Engineer: A methionine on a target helix, met by several binder side chains at once, marks this site. The target is a Bacillota protein annotated as PTS HPr component phosphorylation site, and the binder is a nanobody.

Target: MVKRNIVLGNVANVQEFNRICGHMDFDVDLAQGKYLVDAKSIMGIFSLDMEKPLELCANTNDEALIDEKFKAFIQ

Starting nanobody: QLQLVESGGGLVQAGGSMRLSCAASGSIIGAVMGWHRQAPGKQRELVAAIKSGLIAYDDSVKGRFTISRDNTKNTVYLQMNSLKVEDTAVYYCARAVPEGGSYALYWGQGTQVTVSS

Computed backbone of the complex, before any changes:
């Protein structure tokens, strides 16, 4: 499990983030407080507060892939 | 109980336009609403989603479809322009509702859109 702190902030970032998640061969979730949602679902992402920090939770051991693909969103 | 009722589907020629409506049984203010579609033999796929001023579209419909809402009528719309045969599907309205530590999707019954060449 690879975890990173991210900020999305706007709709363009949400759409780009979601497209990247959709190309991953593993589950990707977003955590915020008590909520855990599927990052491959726009409806799920919209259920969170995107102006605040989120935690990316990727079901992989490949840290380099996560840092490369999600670089634009990682704090 | 939450209800979502779609209307406005039917037969339309390729290149034509159609407007779908989704009437909700309660307030949609602040709600996460969306349209999905399911073509025969395919999985149900997102078309568009809206939350307040945040709007997202699937790439296949971007620039052709517009999601909007009327909070006074508790209604979400999908304006579909430049329709293609590939847009043929059952279109479903959806609402995301908080459930435990995540969310659940509530679906309408669907409305058939058929685009003929």
């Amino acid at each position: 499990m690879v975890k990173r702190n991210i900020v999305l902030g706007n709709v363009a970032n949400v759409q780009e983030f979601n497209r990247i998640c959709g190309h991953m061969d593993f589950d990707v979730d977003l955590a915020q407080g008590k909520y855990l949602v599927d990052a491959k679902s726009i409806m799920g992402i919209f259920s969170l507060d995107m102006e605040k920090p989120l935690e990316l939770c990727a079901n992989t051991n490949d840290e380099a892939l996560i840092d490369e693909k999600f670089k634009a969103f990682i704090q | 109980q939450l209800q979502l009722v779609e209307s406005g589907g039917g037969l339309v020629q390729a290149g034509g336009s159609m407007r779908l409506s989704c009437a909700a049984s309660g307030s949609i203010i602040g709600a996460v609403m969306g349209w999905h579609r399911q073509a025969p033999g395919k999985q149900r796929e997102l078309v568009a989603a809206i939350k307040s001023g945040l709007i997202a579209y699937d790439d296949s419909v971007k620039g052709r479809f517009t999601i909007s809402r009327d909070n006074t009528k508790n209604t979400v719309y999908l304006q579909m322009n430049s329709l293609k045969v590939e847009d043929t599907a059952v279109y479903y309205c959806a609402r995301a509702v908080p459930e435990g530590g995540s969310y659940a999707l509530y679906w309408g019954q669907g409305t058939q859109v058929t685009v003929s060449s």

Analyst: That is the target's M43, a helical turn from F46. All structures and outcomes here are computed, not measured. Numbering is sequential, without an antibody scheme. Each round mutates the reference, the best design so far.

Engineer: The binder's V32 touches target M43 and F46, L54 touches V11, F46 and M50, and Y57's backbone hydrogen-bonds to Q15. After V32M, L54W and Y57H, does it bind more or less avidly?

Analyst: Far less avidly, the prediction says. No reliable binding arrangement emerges. The larger side chains may crowd target F46, but no single mutation can be blamed.

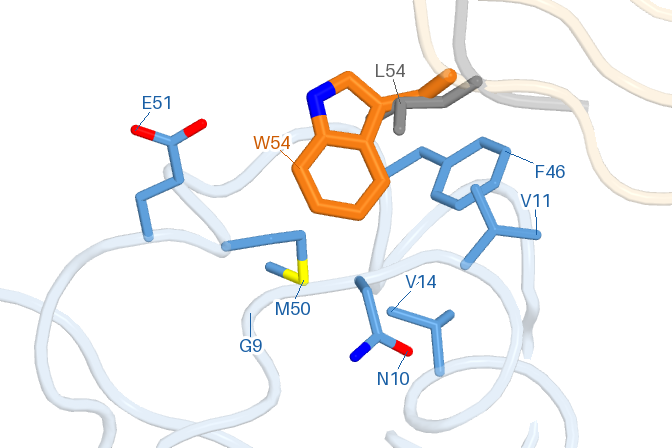
L54W near target V11, F46 and M50, with the old side chain gray, the new orange and target residues blue. Throughout, dashed lines are the polar contacts of just the one model drawn; only those that persist from model to model count as bonds in the text.

Engineer: In CDR3, A94 only grazes target M43. Does A94I give the target a stronger partner?

Analyst: No, a weaker one is predicted. Isoleucine packs against M43, but binder Y57 loses its bond to Q15, so the added bulk may shift the fit.

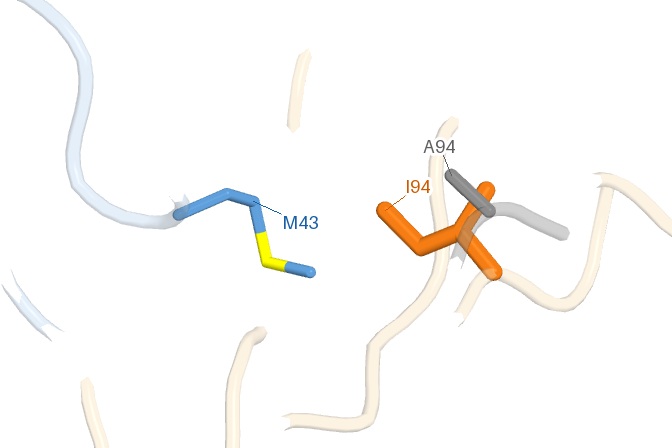
A94I beside target M43.

Engineer: Binder L54 covers target V11, F46 and M50; Y103 touches V37 and G44 and hydrogen-bonds to S41; L105 touches M43. Do L54R, Y103A and L105E together improve or spoil binding?

Analyst: They spoil predicted binding. R54 forms a salt bridge with target E51 but leaves F46, A103 hardly reaches the target, and E105 trades M43 for a hydrogen bond to S41. The new polar contacts probably fail to repay the lost packing.

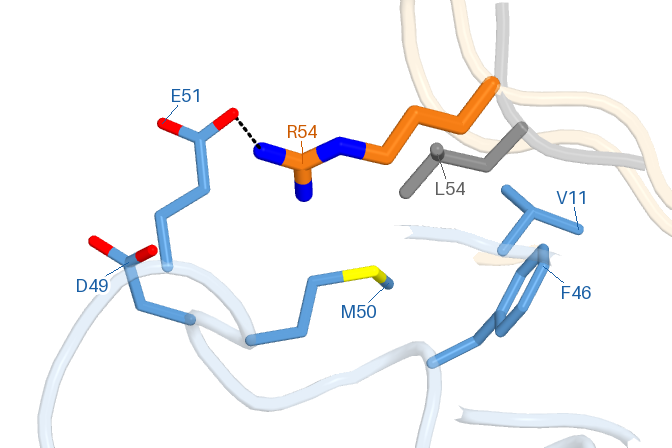
L54R with target V11, F46, M50 and E51.

Engineer: In CDR2, A49 rests on target F46. True or false: with A49M, the binder no longer binds as well as the reference.

Analyst: True, it is predicted to bind less well. Methionine reaches target I42, M43 and F46, but binder K51 stops packing against F46, suggesting that the longer side chain displaces a neighbour.

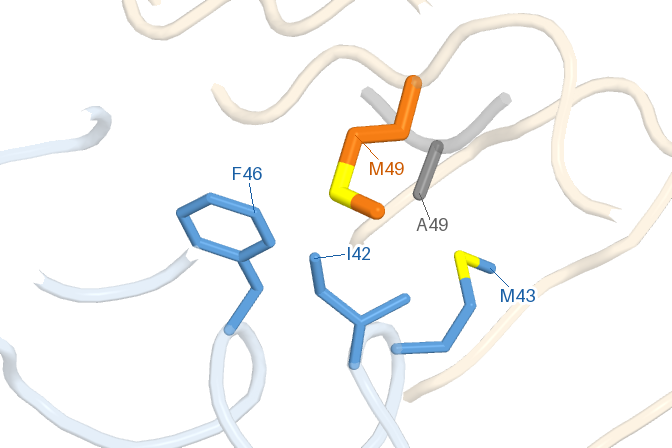
A49M with target I42, M43 and F46.

Engineer: P98 in CDR3 has no consistent target contact. Does P98L improve or worsen binding?

Analyst: It improves predicted binding and joins the reference. Leucine lies against target Y35 and S47, and binder L46 gains M43. It probably covers surface that the compact proline leaves open.

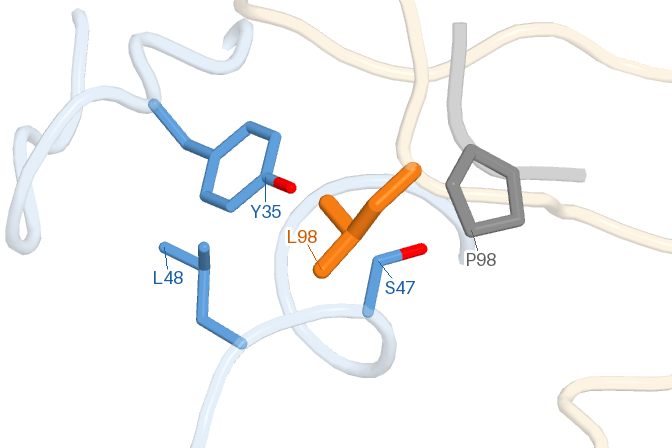
P98L with target Y35, S47 and L48.

Engineer: Binder G34 skims target M43, L98 touches Y35 and S47, and Y103 meets V37, G44 and S41. After G34N, L98E and Y103P, is binding more or less avid?

Analyst: Far less avid, as modelled, with no dependable placement of the binder. Crowding near M43, a new charge or a proline-constrained loop could each contribute.

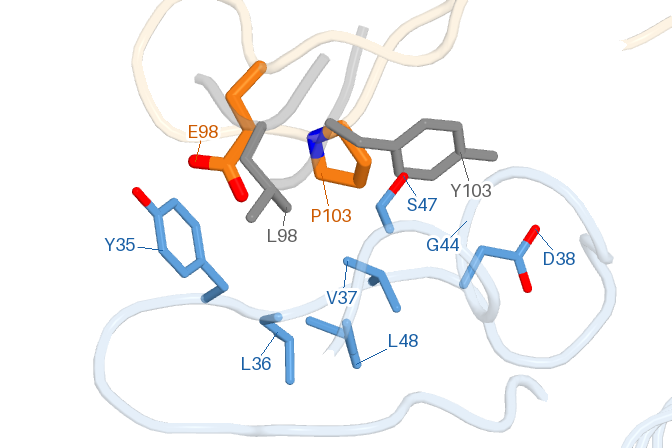
Y103P and L98E laid onto the reference's pose, near target Y35, V37, G44 and S47.

Engineer: L54 in CDR2 now touches target V11 and F46. Does L54M make a stronger partner?

Analyst: Yes, a stronger one is predicted, and it is kept. Methionine holds both contacts and adds target M50. Its flexibility may suit this hydrophobic patch, though leucine also reaches M50 in the starting design, so that contact is an incomplete explanation.

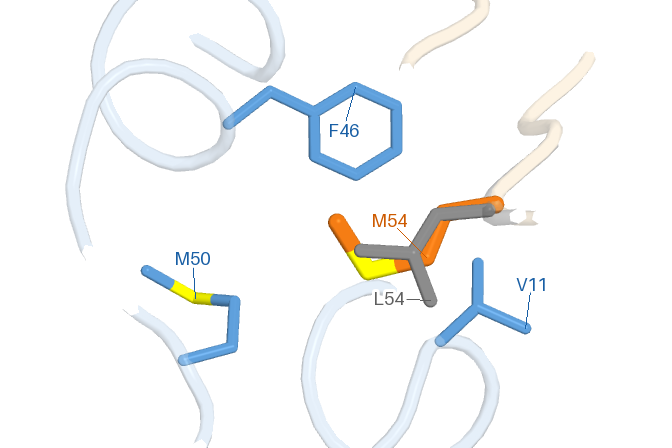
L54M with target V11, F46 and M50.

Engineer: S102 in CDR3 hydrogen-bonds to the backbone of target L36. Does S102Y tend to improve or spoil binding?

Analyst: It tends to spoil it, by prediction. Tyrosine loses the bond and scarcely meets L36. Perhaps its rigid ring fits poorly beside that strand.

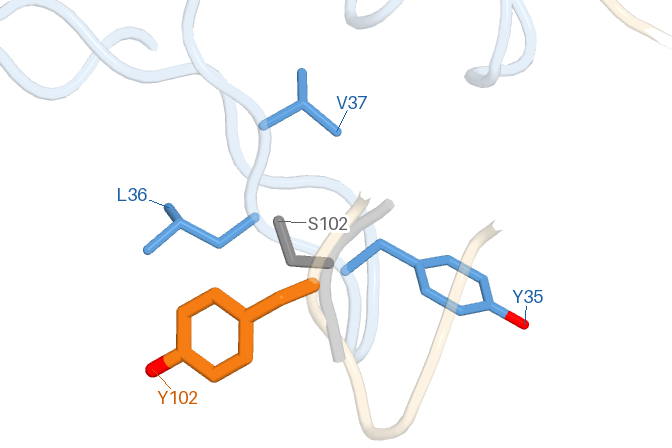
S102Y with target Y35, L36 and V37.

Engineer: A96 in CDR3 sits against target M43. True or false: with A96E, binding falls short of the reference.

Analyst: True, predicted binding is far weaker. Glutamate only brushes target M43, G44 and S47, while binder K51 and S102 lose their bonds to L48 and L36. A longer, charged side chain probably cannot settle against the nonpolar methionine.

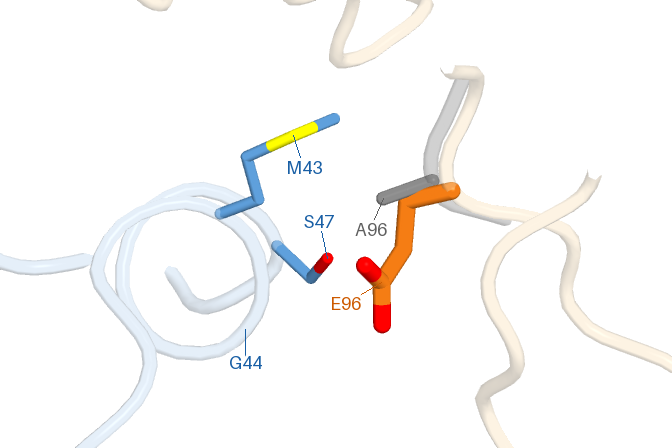
A96E with target M43, G44 and S47.

Engineer: V32 in CDR1 contacts target M43 and F46. Does V32K improve or worsen binding?

Analyst: It greatly worsens predicted binding, leaving no credible complex. Lysine likely brings too much length, as well as charge, into the hydrophobic centre.

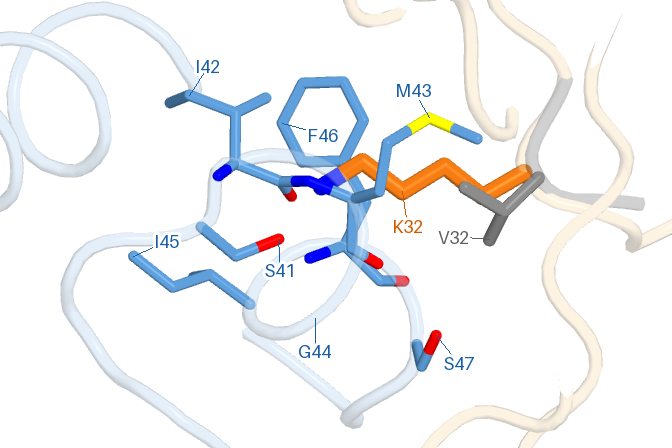
V32K laid onto the reference's pose, near target M43, F46 and S47.

Engineer: In CDR3, S102 bonds to target L36, Y103 meets V37, G44 and S41, and A104 has no lasting contact. After S102R, Y103A and A104V, is binding more or less avid?

Analyst: More avid, the prediction says, and all three carry forward. R102 packs against target L36, A103 keeps only V37, and V104 still has no steady partner. Elsewhere, binder L46 and A94 gain M43, and Y57 bonds to Q15. The binder may seat better overall, but no one mutation earns the credit.

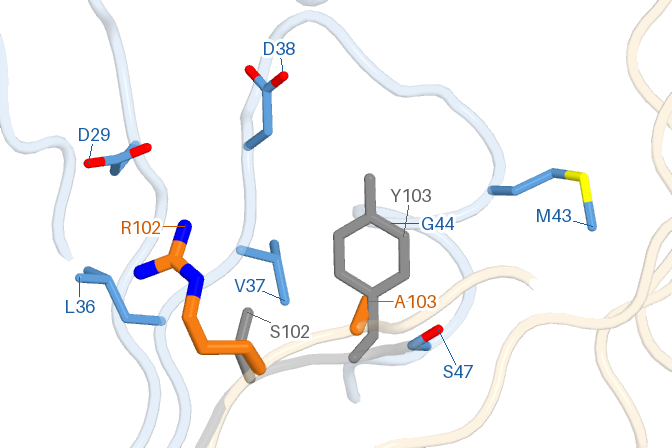
Y103A and S102R with target L36, V37 and G44.

Engineer: Y57 in CDR2 bonds through its backbone to target Q15. Does Y57T make a stronger partner?

Analyst: No, an equivalent one is predicted, so the reference stays. Binder R102 slips off L36, but the Q15 bond survives, presumably because it needs only the backbone.

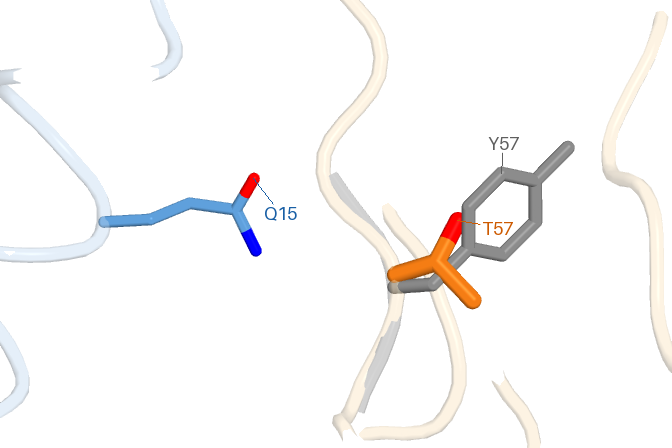
Y57T beside target Q15.

Engineer: Binder R102 leans on target L36. Does R102T improve or spoil binding?

Analyst: It seems to do neither in the prediction, and arginine stays. Threonine hydrogen-bonds to the L36 backbone instead, suggesting that either kind of contact serves.

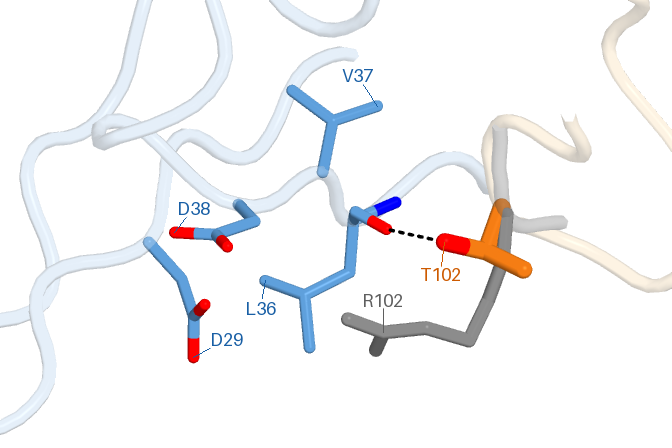
R102T with target D29, L36, V37 and D38.

Engineer: Binder K51 touches target F46 and bonds to the backbones of F46 and L48; R102 touches L36, and L105 touches M43. True or false: K51R, R102G and L105F together weaken binding.

Analyst: False; predicted binding is about equal, and the reference stands. R51 adds a bond to the target's S47 backbone, F105 keeps M43, G102 makes little contact, and binder A103 loses V37. Gains and losses may cancel.

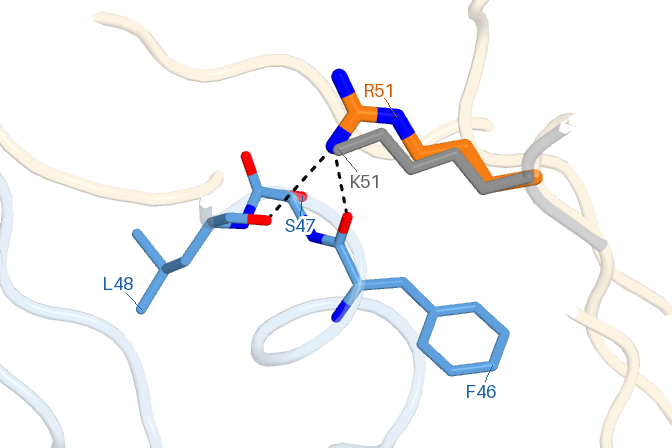
K51R with target F46, S47 and L48.

Engineer: Binder M54 now touches target F46 and M50, L98 touches Y35 and S47, and V104 has no regular contact. Do M54L, L98R and V104A improve or worsen binding?

Analyst: They sharply worsen predicted binding. L54 meets target V11, F46 and M50, R98 keeps Y35 and bonds to the S47 backbone, and binder A96 loses M43. Charge at 98 is a plausible cause, since the other mutations restore starting residues, but this round does not isolate it.

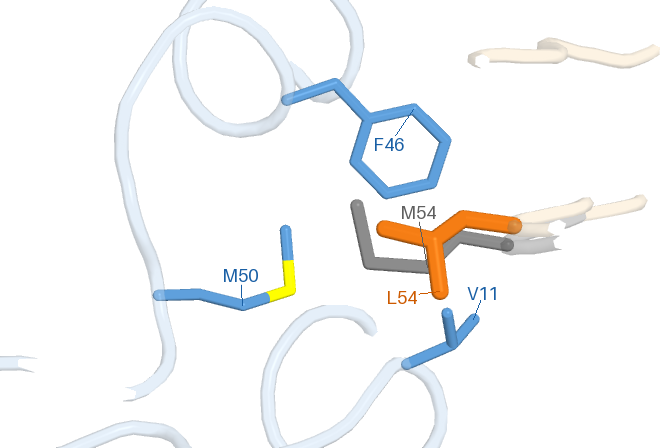
M54L with target V11, F46 and M50.

Engineer: A56 in CDR2 touches target Q15 and F46. After A56V, is binding more or less avid?

Analyst: Apparently neither; modelled binding looks unchanged, and alanine stays. Valine also reaches target I42, so there seems to be room for it, without evident benefit.

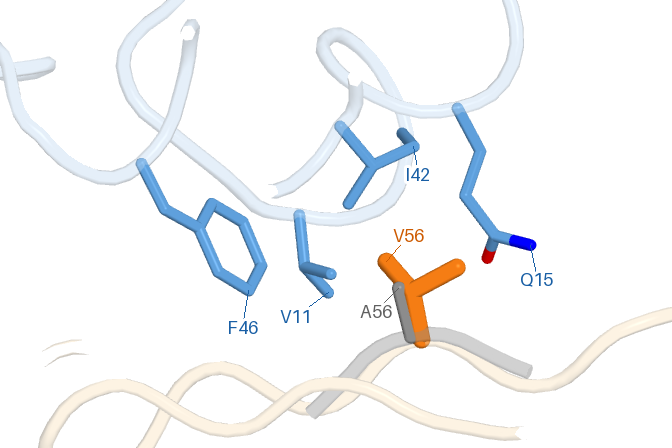
A56V with target Q15, I42 and F46.

Engineer: Which design is best overall?

Analyst: The one carrying L54M, P98L, S102R, Y103A and A104V. It is predicted to bind far better than the start, with a confidently modelled interface.

Final nanobody: QLQLVESGGGLVQAGGSMRLSCAASGSIIGAVMGWHRQAPGKQRELVAAIKSGMIAYDDSVKGRFTISRDNTKNTVYLQMNSLKVEDTAVYYCARAVLEGGRAVLYWGQGTQVTVSS

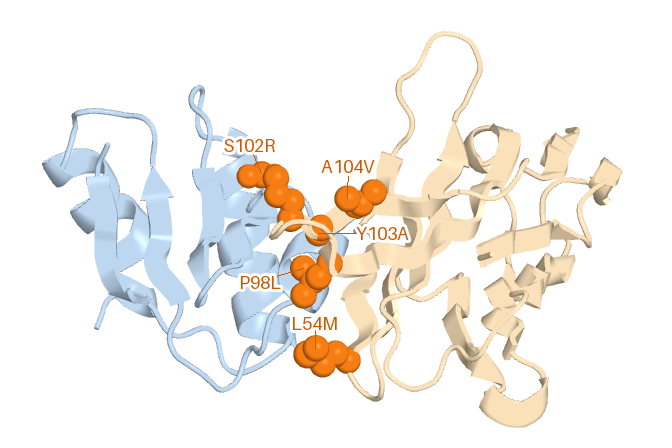
The final complex, with the target pale blue, the binder pale orange and side chains that differ from the start as orange spheres.

Engineer: What does this target want from a binder?

Analyst: The predictions favor a close, largely nonpolar fit around its M43 and F46. Binder V32 spans both; H36, L46, A94, A96 and L105 surround M43; and A49, K51, M54 and A56 cover F46. They favor small side chains at binder positions 32, 49, 94 and 96, methionine at 54 and leucine at 98.

Hydrogen bonds run largely through backbone: binder K51 reaches the main chain of target F46 and L48, G101 pairs with that of L36, and Y57's own backbone meets Q15. Binder positions 56, 57 and 102 allow some variation, and 103 can be small alongside R102 and V104. The predictions argue against bulk at 49 or 94, tyrosine at 102, possibly charge at 98, and above all long, charged side chains at 32 or 96.